The binder, an antibody Fv, covered a patch near the N-terminus of a Sigma-70-like protein from Dinghuibacter. This surface is made of helices and adjoining loops, with exposed aromatic and aliphatic side chains among acidic and basic ones. All structures and binding effects below were computed, not measured.

Target sequence: MKERNTHLLDVADVPEDTLISLMKAGETKAYRYFFWEYADYVNTLAHSLLSNPEDAQVVMQQIMRDVWTKRKTSWLKAPLKPFLYREVYRQCQPFLEGKRRASLLGRLFRP

Starting design: VH: EVQLQQSGPELVKPGASVKMSCKASGYTFTSSAMHWVKQKPGQGLEWIGYIYIKYDDIKYNEKFKGKATLTSDKSSSTAYMELSSLTSEDSAVYYCARGKAMAYWGQGTLVTVSA VL: DIVMTQSPATLSVTPGDRVSLSCRASQSISLFLHWYRQKSHESPRLLIKYASSLQSGIPSRFSGSGSGSDFTLSINSVEPEDVGVYYCQNDSEDPETFGSGTKLEIK

Here is the predicted structure of the unmutated complex.
Amino acid sequence: MKERNTHLLDVADVPEDTLISLMKAGETKAYRYFFWEYADYVNTLAHSLLSNPEDAQVVMQQIMRDVWTKRKTSWLKAPLKPFLYREVYRQCQPFLEGKRRASLLGRLFRP
Amino acid sequence: EVQLQQSGPELVKPGASVKMSCKASGYTFTSSAMHWVKQKPGQGLEWIGYIYIKYDDIKYNEKFKGKATLTSDKSSSTAYMELSSLTSEDSAVYYCARGKAMAYWGQGTLVTVSA
Amino acid sequence: DIVMTQSPATLSVTPGDRVSLSCRASQSISLFLHWYRQKSHESPRLLIKYASSLQSGIPSRFSGSGSGSDFTLSINSVEPEDVGVYYCQNDSEDPETFGSGTKLEIK
């Protein structure tokens, strides 16, 4: 019983496969629905990794833009939350690497 | 359990306004759209508009602009619709419905406009 | 506005019949089509969303098909509780619009 996902059929208003198909067909209303469902999820994840709300917004906006621009490619795929989690992690890396690099340089070159 | 409880019936005079409510429970009120739908007695369904609560993103059927005003109160999980300048053509049952595909409906509010 | 044309206006059937209800949009609405049933003195109830997705709690005898401008709601074996008016709804463009309905009756 605890391994079954019987409630997932009622969790999302728009089925994920339908949402993806509609975006691939160029339906901007589907992109609005995607934003309503996932923008906060993406932003919250990015903020938890970066601890900087401005950087988190940059990452979220870039991911939302990528979803639309790459909608017709195999990159966009269900299940959407794991896909978006991976994308958040990947797109946060330059910010984390920059912060680590700056911190390392600050330590090495301090008087 | 998702539930939408609408306010009781209204008997009003032409020219008046009425504000009806739709109280939501059993889901996150702010993360969903609330639609409003009109049904005249013995007739079909007519979409009035929606409000997406989180962003106050409101869309109206052009036919109802100036007639209907959609608002919400996040603290009480209640959506409202106000109808102004009432005429006999506004006599109908008014439903609130939640979701992009309107999966959950209130019981309806009967508005009767009578001189 | 997108006009949703439903046929037939009334359908009289015997329990156990397989029936199909038609809905046609005046222009393509892709998969933005939903089906509702309204029983006498009740609120509408969502049956099928996005053309073919069965809503939770709806019996499997209901199914939907179509895309673009031609859509069908099918009932595999009609039961007496299926009496009511069936509406299709466009969700593709504002304003969202409903068909005029198909009344399903038992002979």
């Amino acid at each position: 019983m605890k391994e079954r996902n019987t409630h997932l059929l009622d969790v999302a208003d728009v089925p994920e496969d339908t949402l993806i198909s509609l975006m691939k067909a160029g339906e901007t209303k589907a992109y609005r629905y995607f934003f309503w469902e996932y923008a906060d999820y993406v932003n919250t994840l990015a903020h938890s990794l970066l601890s900087n709300p401005e950087d988190a917004q940059v990452v979220m906006q870039q991911i939302m833009r990528d979803v639309w621009t790459k909608r017709k490619t195999s990159w966009l795929k269900a299940p959407l939350k794991p896909f978006l989690y991976r994308e958040v992690y990947r797109q946060c890396q330059p910010f984390l690497e920059g912060k680590r690099r700056a911190s390392l340089l600050g330590r090495l070159f301090r008087p | 359990e998702v539930q939408l409880q609408q306010s009781g019936p209204e008997l009003v005079k032409p020219g008046a306004s009425v504000k009806m409510s739709c109280k939501a429970s059993g889901y996150t009120f702010t993360s969903s759209a609330m639609h409003w739908v009109k049904q005249k007695p013995g007739q079909g369904l007519e979409w009035i508009g929606y409000i997406y609560i989180k962003y106050d993103d409101i869309k109206y059927n052009e036919k109802f602009k100036g007639k209907a005003t959609l608002t919400s109160d996040k603290s009480s999980s209640t959506a409202y619709m106000e109808l102004s300048s009432l005429t006999s053509e506004d006599s109908a049952v008014y439903y609130c419905a939640r979701g992009k595909a309107m999966a959950y409906w209130g019981q309806g509010t009967l508005v009767t406009v009578s001189a | 506005d997108i006009v949703m044309t439903q046929s037939p206006a009334t359908l009289s059937v015997t329990p156990g019949d397989r029936v199909s209800l038609s809905c046609r949009a005046s222009q393509s609405i892709s998969l933005f089509l939903h089906w509702y049933r309204q029983k006498s003195h009740e609120s509408p109830r969502l049956l099928i969303k996005y053309a073919s997705s069965l809503q939770s709690g709806i019996p499997s005898r209901f199914s939907g098909s179509g895309s673009g401008s031609d859509f069908t709601l099918s009932i595999n074996s009609v039961e007496p509780e299926d009496v009511g008016v069936y509406y299709c709804q466009n969700d593709s463009e504002d304003p969202e619009t409903f068909g005029s309905g198909t009344k399903l009756e038992i002979k």

Numbering is sequential along each chain. Binder residues are labelled VH or VL, and unlabelled residues belong to the target. In the starting design, which was the first baseline, VH tyrosines gathered around Trp36, while the VL loops covered Leu22, Glu27 and Lys29.

## Round 1

VL F32Y had a negative predicted effect. VL Phe32 in CDR-L1 had rested against Leu22, Glu27 and Lys29, whereas the tyrosine variant could not be placed reliably on the target. That space may have had no room for a hydroxyl.

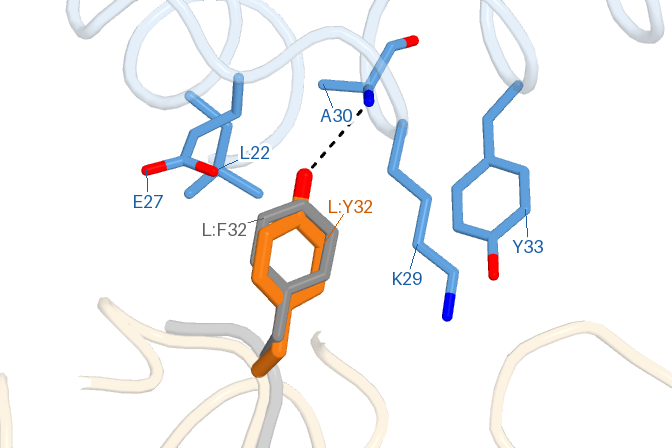
VL F32Y near Leu22, Glu27 and Lys29, with the old side chain gray, the new one orange and target residues blue. The close-ups each come from a single predicted structure, whose polar contacts are dashed; a bond that most other predictions lack is treated as absent in the text.

## Round 2

VH K54N + VH K100F + VL S92F was expected to be a weaker binder. The two lysines had formed salt bridges, VH Lys54 with Asp40 and VH Lys100 with Glu37, which neutral replacements cannot do. VL Ser92 had only grazed Lys29. The variant's binding mode was uncertain, and no single edit could be blamed.

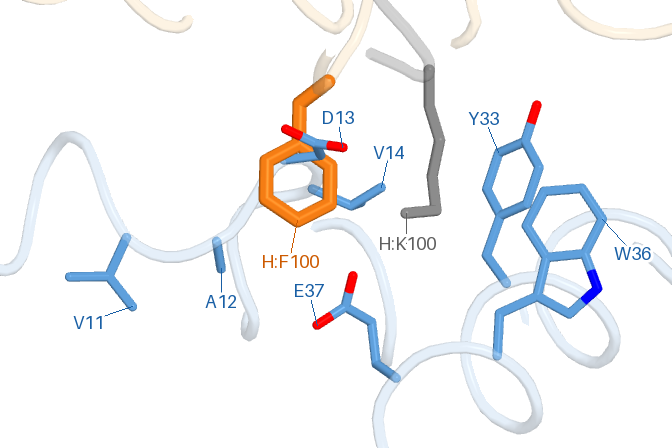
VH K100F overlaid on the baseline pose, near Asp13, Tyr33, Trp36 and Glu37.

## Round 3

For VL S30T, the predicted effect was positive, and the edit was kept. Serine at this CDR-L1 position had simply leaned on Glu27, while threonine also hydrogen-bonded to it. VL Phe32 and VL Asp91 gained packing against Tyr33. The extra methyl may have helped orient the hydroxyl in this setting.

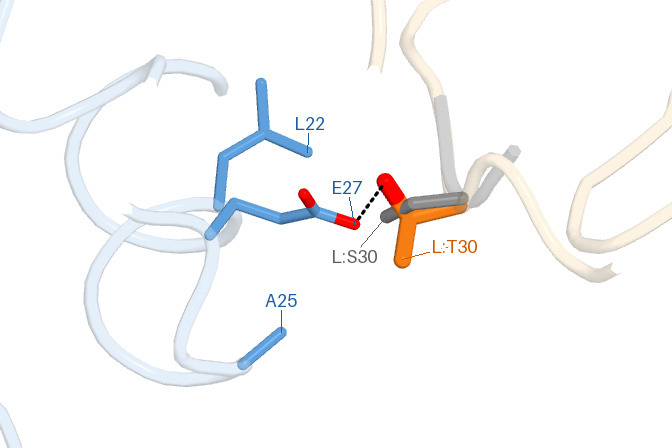
VL S30T beside Leu22, Ala25 and Glu27.

## Round 4

VH K100H was expected to be a stronger binder and became the baseline. In CDR-H3, lysine had lain against Tyr33 and Trp36 and paired with Glu37. Histidine kept both aromatic contacts, packed against Asp13 and hydrogen-bonded to it through the backbone. The compact ring's fit apparently outweighed losing the Glu37 salt bridge and another between VL Asp91 and Lys29.

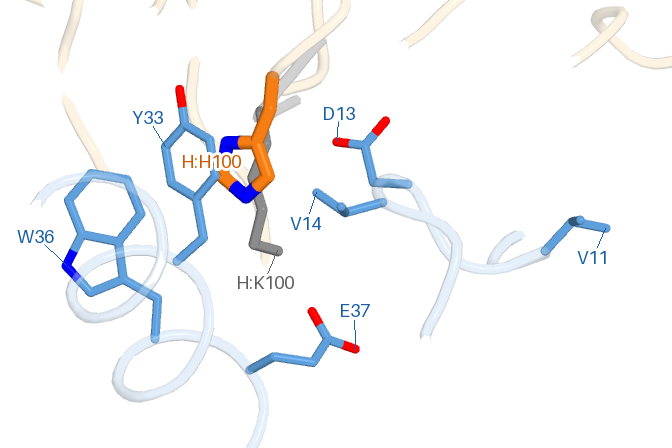
VH K100H among Asp13, Tyr33, Trp36 and Glu37.

## Round 5

With VH T28S + VH R98A + VL S92Y, the predicted effect was negative. VL Tyr92 gained packing on Glu27, but VH Ser28 merely brushed Leu8 and Leu9, and VH Ala98 lost the arginine's salt bridge to Asp10. Hydrogen bonds from VH Tyr52 to Trp36 and VL Thr30 to Glu27 also disappeared. These losses may together have outweighed the gains.

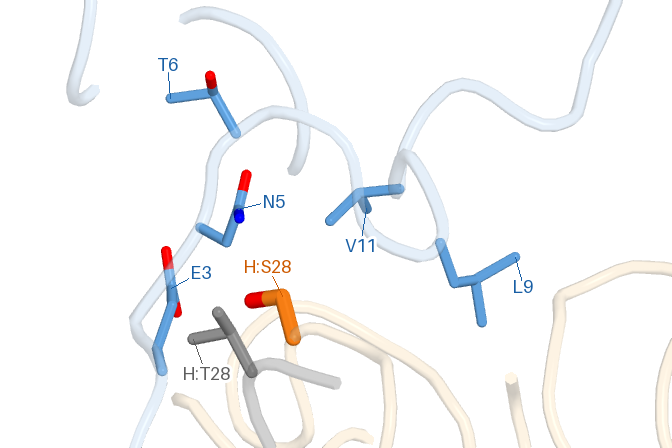
VH T28S near Thr6, Leu9 and Val11.

## Round 6

VH Y52T + VH K54R + VH Y55I was expected to be a much weaker binder. In CDR-H2, both tyrosines had packed against Trp36, with VH Tyr55 also reaching Phe35, while VH Lys54 paired with Asp40. No dependable pose emerged. Arginine retains the charge, so losing two rings is the likelier cause, though this was not tested separately.

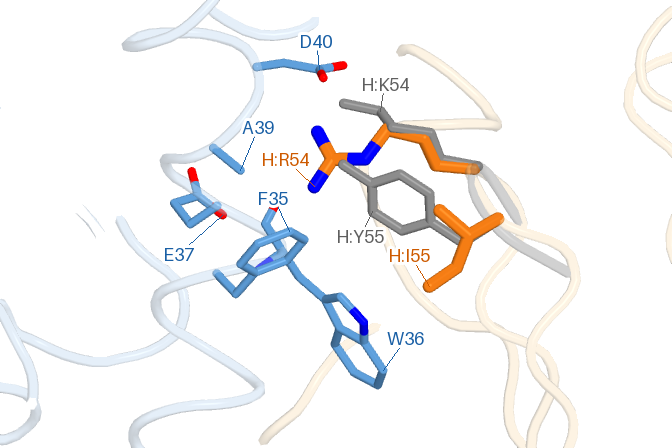
VH Y55I + VH K54R overlaid on the baseline pose, near Phe35, Trp36 and Asp40.

## Round 7

VL S92R left predicted binding essentially unchanged and was not kept. Serine in CDR-L3 had hardly reached Glu27, whereas arginine lay along it and formed a salt bridge. VL Asp91 regained its bridge to Lys29, but VH Arg98 lost its own to Asp10, so the changes may have cancelled.

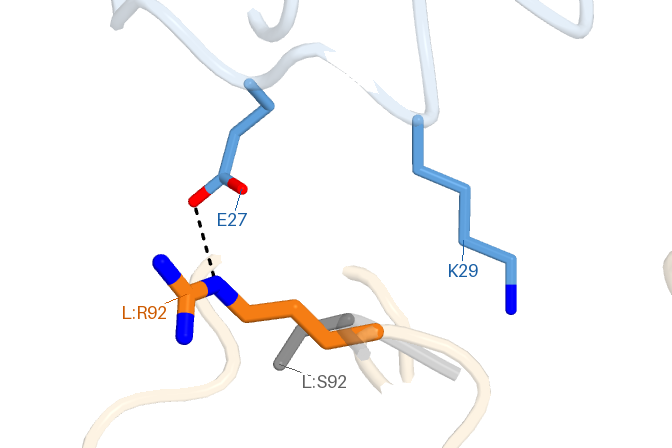
VL S92R beside Glu27 and Lys29.

## Round 8

The predicted effect of VH H100F + VL T30S was negative. VH Phe100 reproduced the histidine's contacts with Asp13, Tyr33 and Trp36. VL Ser30 lost the hydrogen bond and most of the packing with Glu27, and VL Phe32 lost contact with Ala30. This round alone could not separate the two edits.

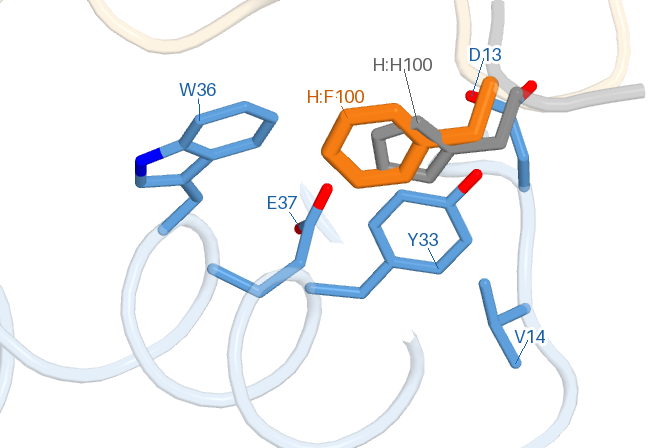
VH H100F among Asp13, Tyr33 and Trp36.

## Round 9

VH Y55H + VH G99I + VL L31F had a strongly negative predicted effect. VH Tyr55 had covered Phe35 and Trp36, VH Gly99 had skimmed Asp13, and VL Leu31 had sat against Thr18 and Leu22. The variant had no convincing placement. Crowding by either enlarged side chain, or poorer coverage by the smaller ring, could explain this.

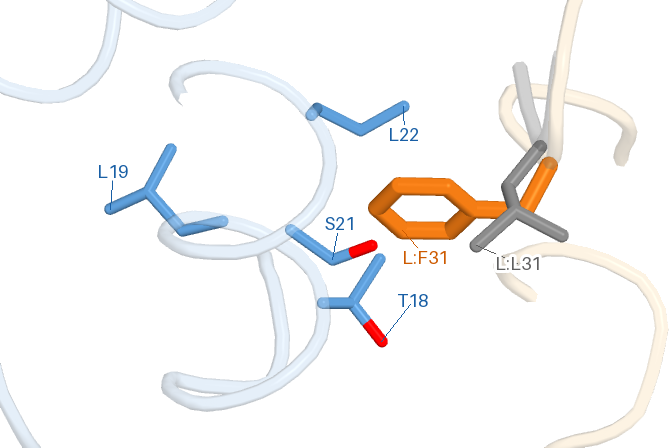
VL L31F overlaid on the baseline pose, near Thr18 and Leu22.

## Round 10

VH D57Y had a neutral predicted effect, so the baseline stood. Aspartate in CDR-H2 had touched and hydrogen-bonded to Trp36. Tyrosine gave up that bond but packed against both Arg32 and Trp36. Meanwhile VH Tyr50 lost its hydrogen bond to Arg32 and VH Tyr55 left Phe35, suggesting an even trade.

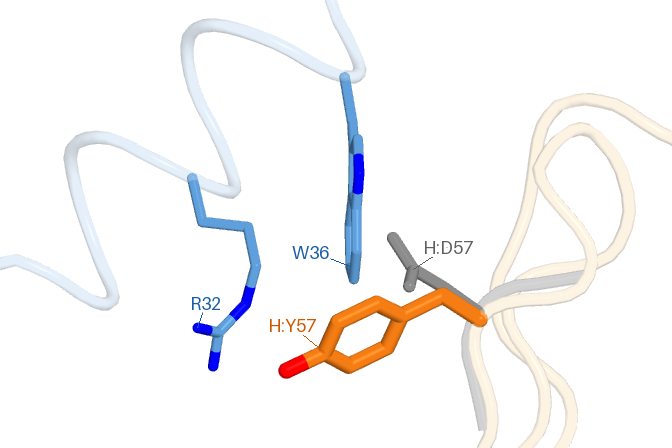
VH D57Y beside Arg32 and Trp36.

## Round 11

VH G99L + VL S92F + VL E96D was expected to bind far more weakly. VL Glu96 had formed a salt bridge with Lys29, while the glycine and serine were only marginally in contact with the target. The modelled pose was unreliable. Added bulk or the shorter reach of aspartate may have been responsible.

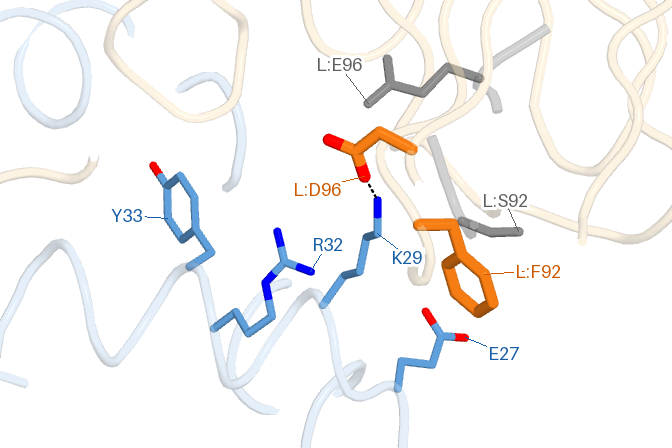
VL S92F + VL E96D near Glu27, Lys29, Arg32 and Tyr33.

## Round 12

For VH Y50M + VH D57Y + VH A103N, the predicted effect was positive, and all three were carried forward. VH Tyr57 again lay against Arg32 and Trp36, while VH Met50 gave up the old tyrosine's contacts with both. VH Asn103, unlike the alanine, lightly touched Val11, Ala12 and Asp13, and framework VL Lys49 gained packing on Pro15. Since VH D57Y alone was neutral, the gain seemed to need at least one partner edit. Perhaps methionine left more room for the new ring.

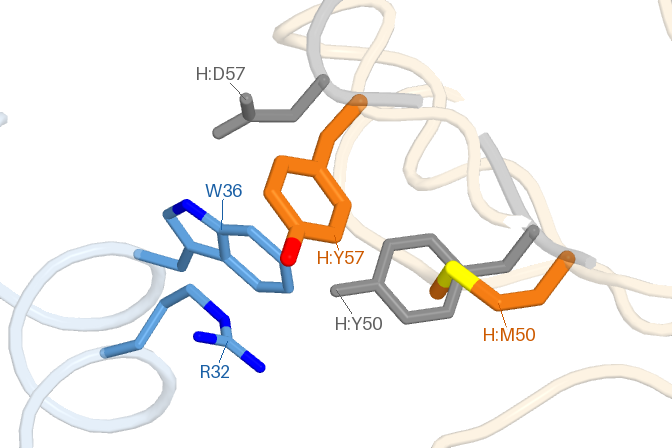
VH D57Y + VH Y50M beside Arg32 and Trp36.

## Round 13

With VH G99R + VL L31V, the predicted effect was strongly negative. VH Gly99 had been close to Asp13 and VL Leu31 against Leu22, but the variant's position could not be established. Every variant replacing this glycine had fared much worse, hinting that CDR-H3 needed its small size or flexibility, although other edits were always present.

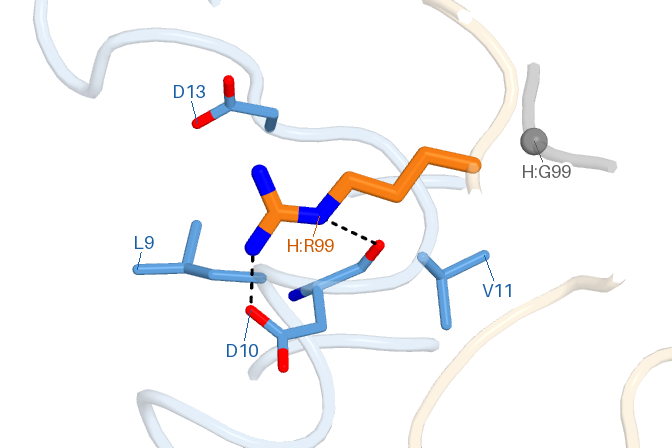
VH G99R near Asp10, Val11 and Asp13.

## Round 14

VL D91A + VL S92R was expected to be a stronger binder and became the baseline. VL Ala91 lost the salt bridge to Lys29 but kept the backbone hydrogen bond. VL Arg92 packed and paired with Glu27, which serine had not. Arginine alone had been neutral on an earlier baseline, so removing the aspartate may have mattered. That acid was plausibly redundant, as VL Asp94 and VL Glu96 also engaged Lys29.

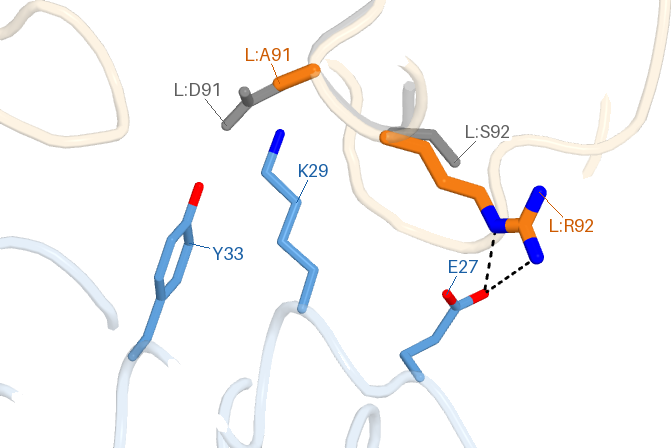
VL D91A + VL S92R beside Glu27, Lys29 and Tyr33.

## Round 15

VL L31F gave a negative predicted effect. Leucine and phenylalanine both packed against Leu22, so the contacts did not explain the drop. The rigid ring may have fitted less comfortably.

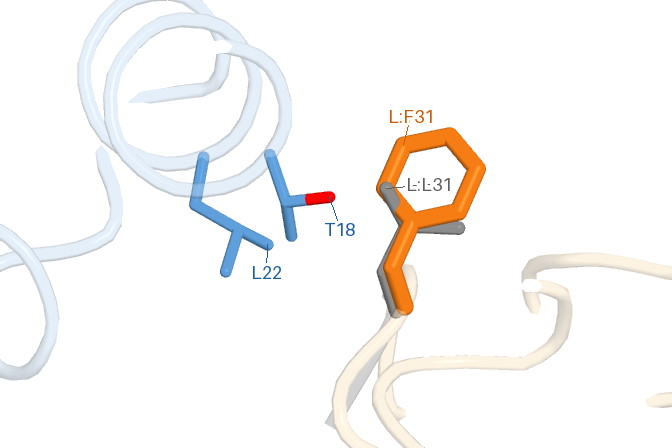
VL L31F beside Thr18 and Leu22.

## Round 16

VH K54N + VH H100S + VL S53L was expected to be a weaker binder. VH Asn54 reduced the Asp40 salt bridge to a hydrogen bond. VH Ser100 added a hydrogen bond to Asp13 but lost the histidine's packing on Asp13 and Trp36. VL Leu53 pressed on Pro15, which serine had only brushed, while VL Lys49 lost that contact. The new interactions apparently did not repay those removed.

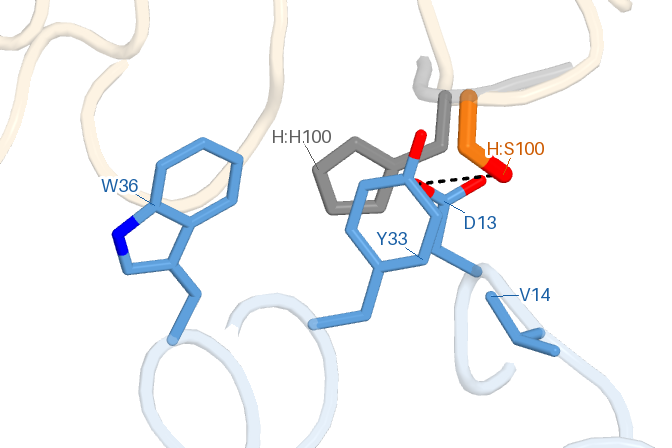
VH H100S among Asp13, Tyr33 and Trp36.

## Round 17

VL T30S made no appreciable predicted difference, and threonine stayed. Serine still rested on Glu27 but lacked the hydrogen bond, which perhaps mattered less now that VL Arg92 held the same residue. This cast some suspicion on VH H100F in round 8, though the baseline had changed since.

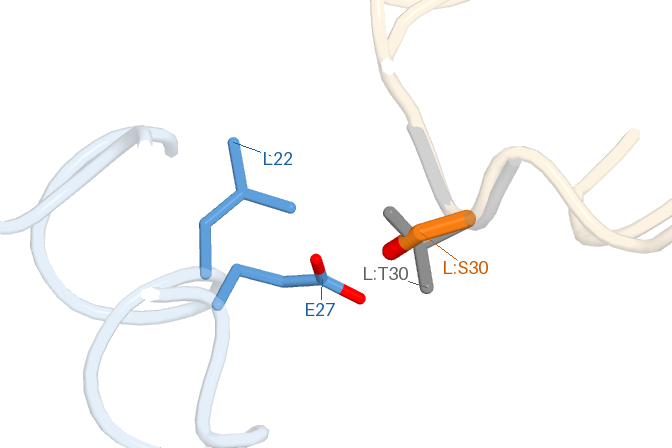
VL T30S beside Leu22 and Glu27.

## Final design and target preferences

The best design came from round 14 and carried VH Y50M + VH D57Y + VH K100H + VH A103N + VL S30T + VL D91A + VL S92R. It had a confidently modelled interface and was expected to be a much stronger binder than the starting design.

Final design: VH: EVQLQQSGPELVKPGASVKMSCKASGYTFTSSAMHWVKQKPGQGLEWIGMIYIKYDYIKYNEKFKGKATLTSDKSSSTAYMELSSLTSEDSAVYYCARGHAMNYWGQGTLVTVSA VL: DIVMTQSPATLSVTPGDRVSLSCRASQSITLFLHWYRQKSHESPRLLIKYASSLQSGIPSRFSGSGSGSDFTLSINSVEPEDVGVYYCQNAREDPETFGSGTKLEIK

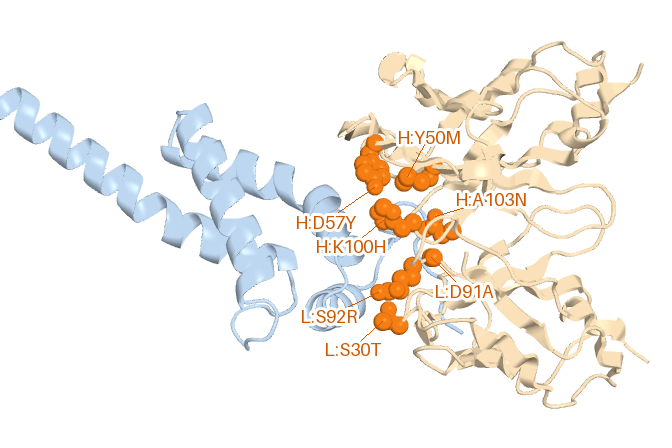
The final complex, with the target pale blue, the binder pale orange and side chains changed from the start as orange spheres.

The predictions favor aromatic packing around Trp36, supplied by tyrosines at VH 52, 55 and 57, and a histidine at VH 100 that spans Asp13, Tyr33 and Trp36. Leu22 is best covered by VL Leu31, VL Phe32 and VL Tyr50, the last also reaching Val14, Pro15 and Thr18. The favored design matches the surrounding charges, with VH Lys54 at Asp40, VL Arg92 and VL Thr30 at Glu27, and two acids, VL Asp94 and VL Glu96, at Lys29. A third acid at VL 91 appears unnecessary.

The predictions argue against tyrosine at VL 32 and phenylalanine at VL 31. Less certainly, because these edits came in combinations, they discourage replacing VH Gly99, removing the tyrosines at VH 52 and 55, neutralizing VH Lys54, or placing an aromatic at VL 92.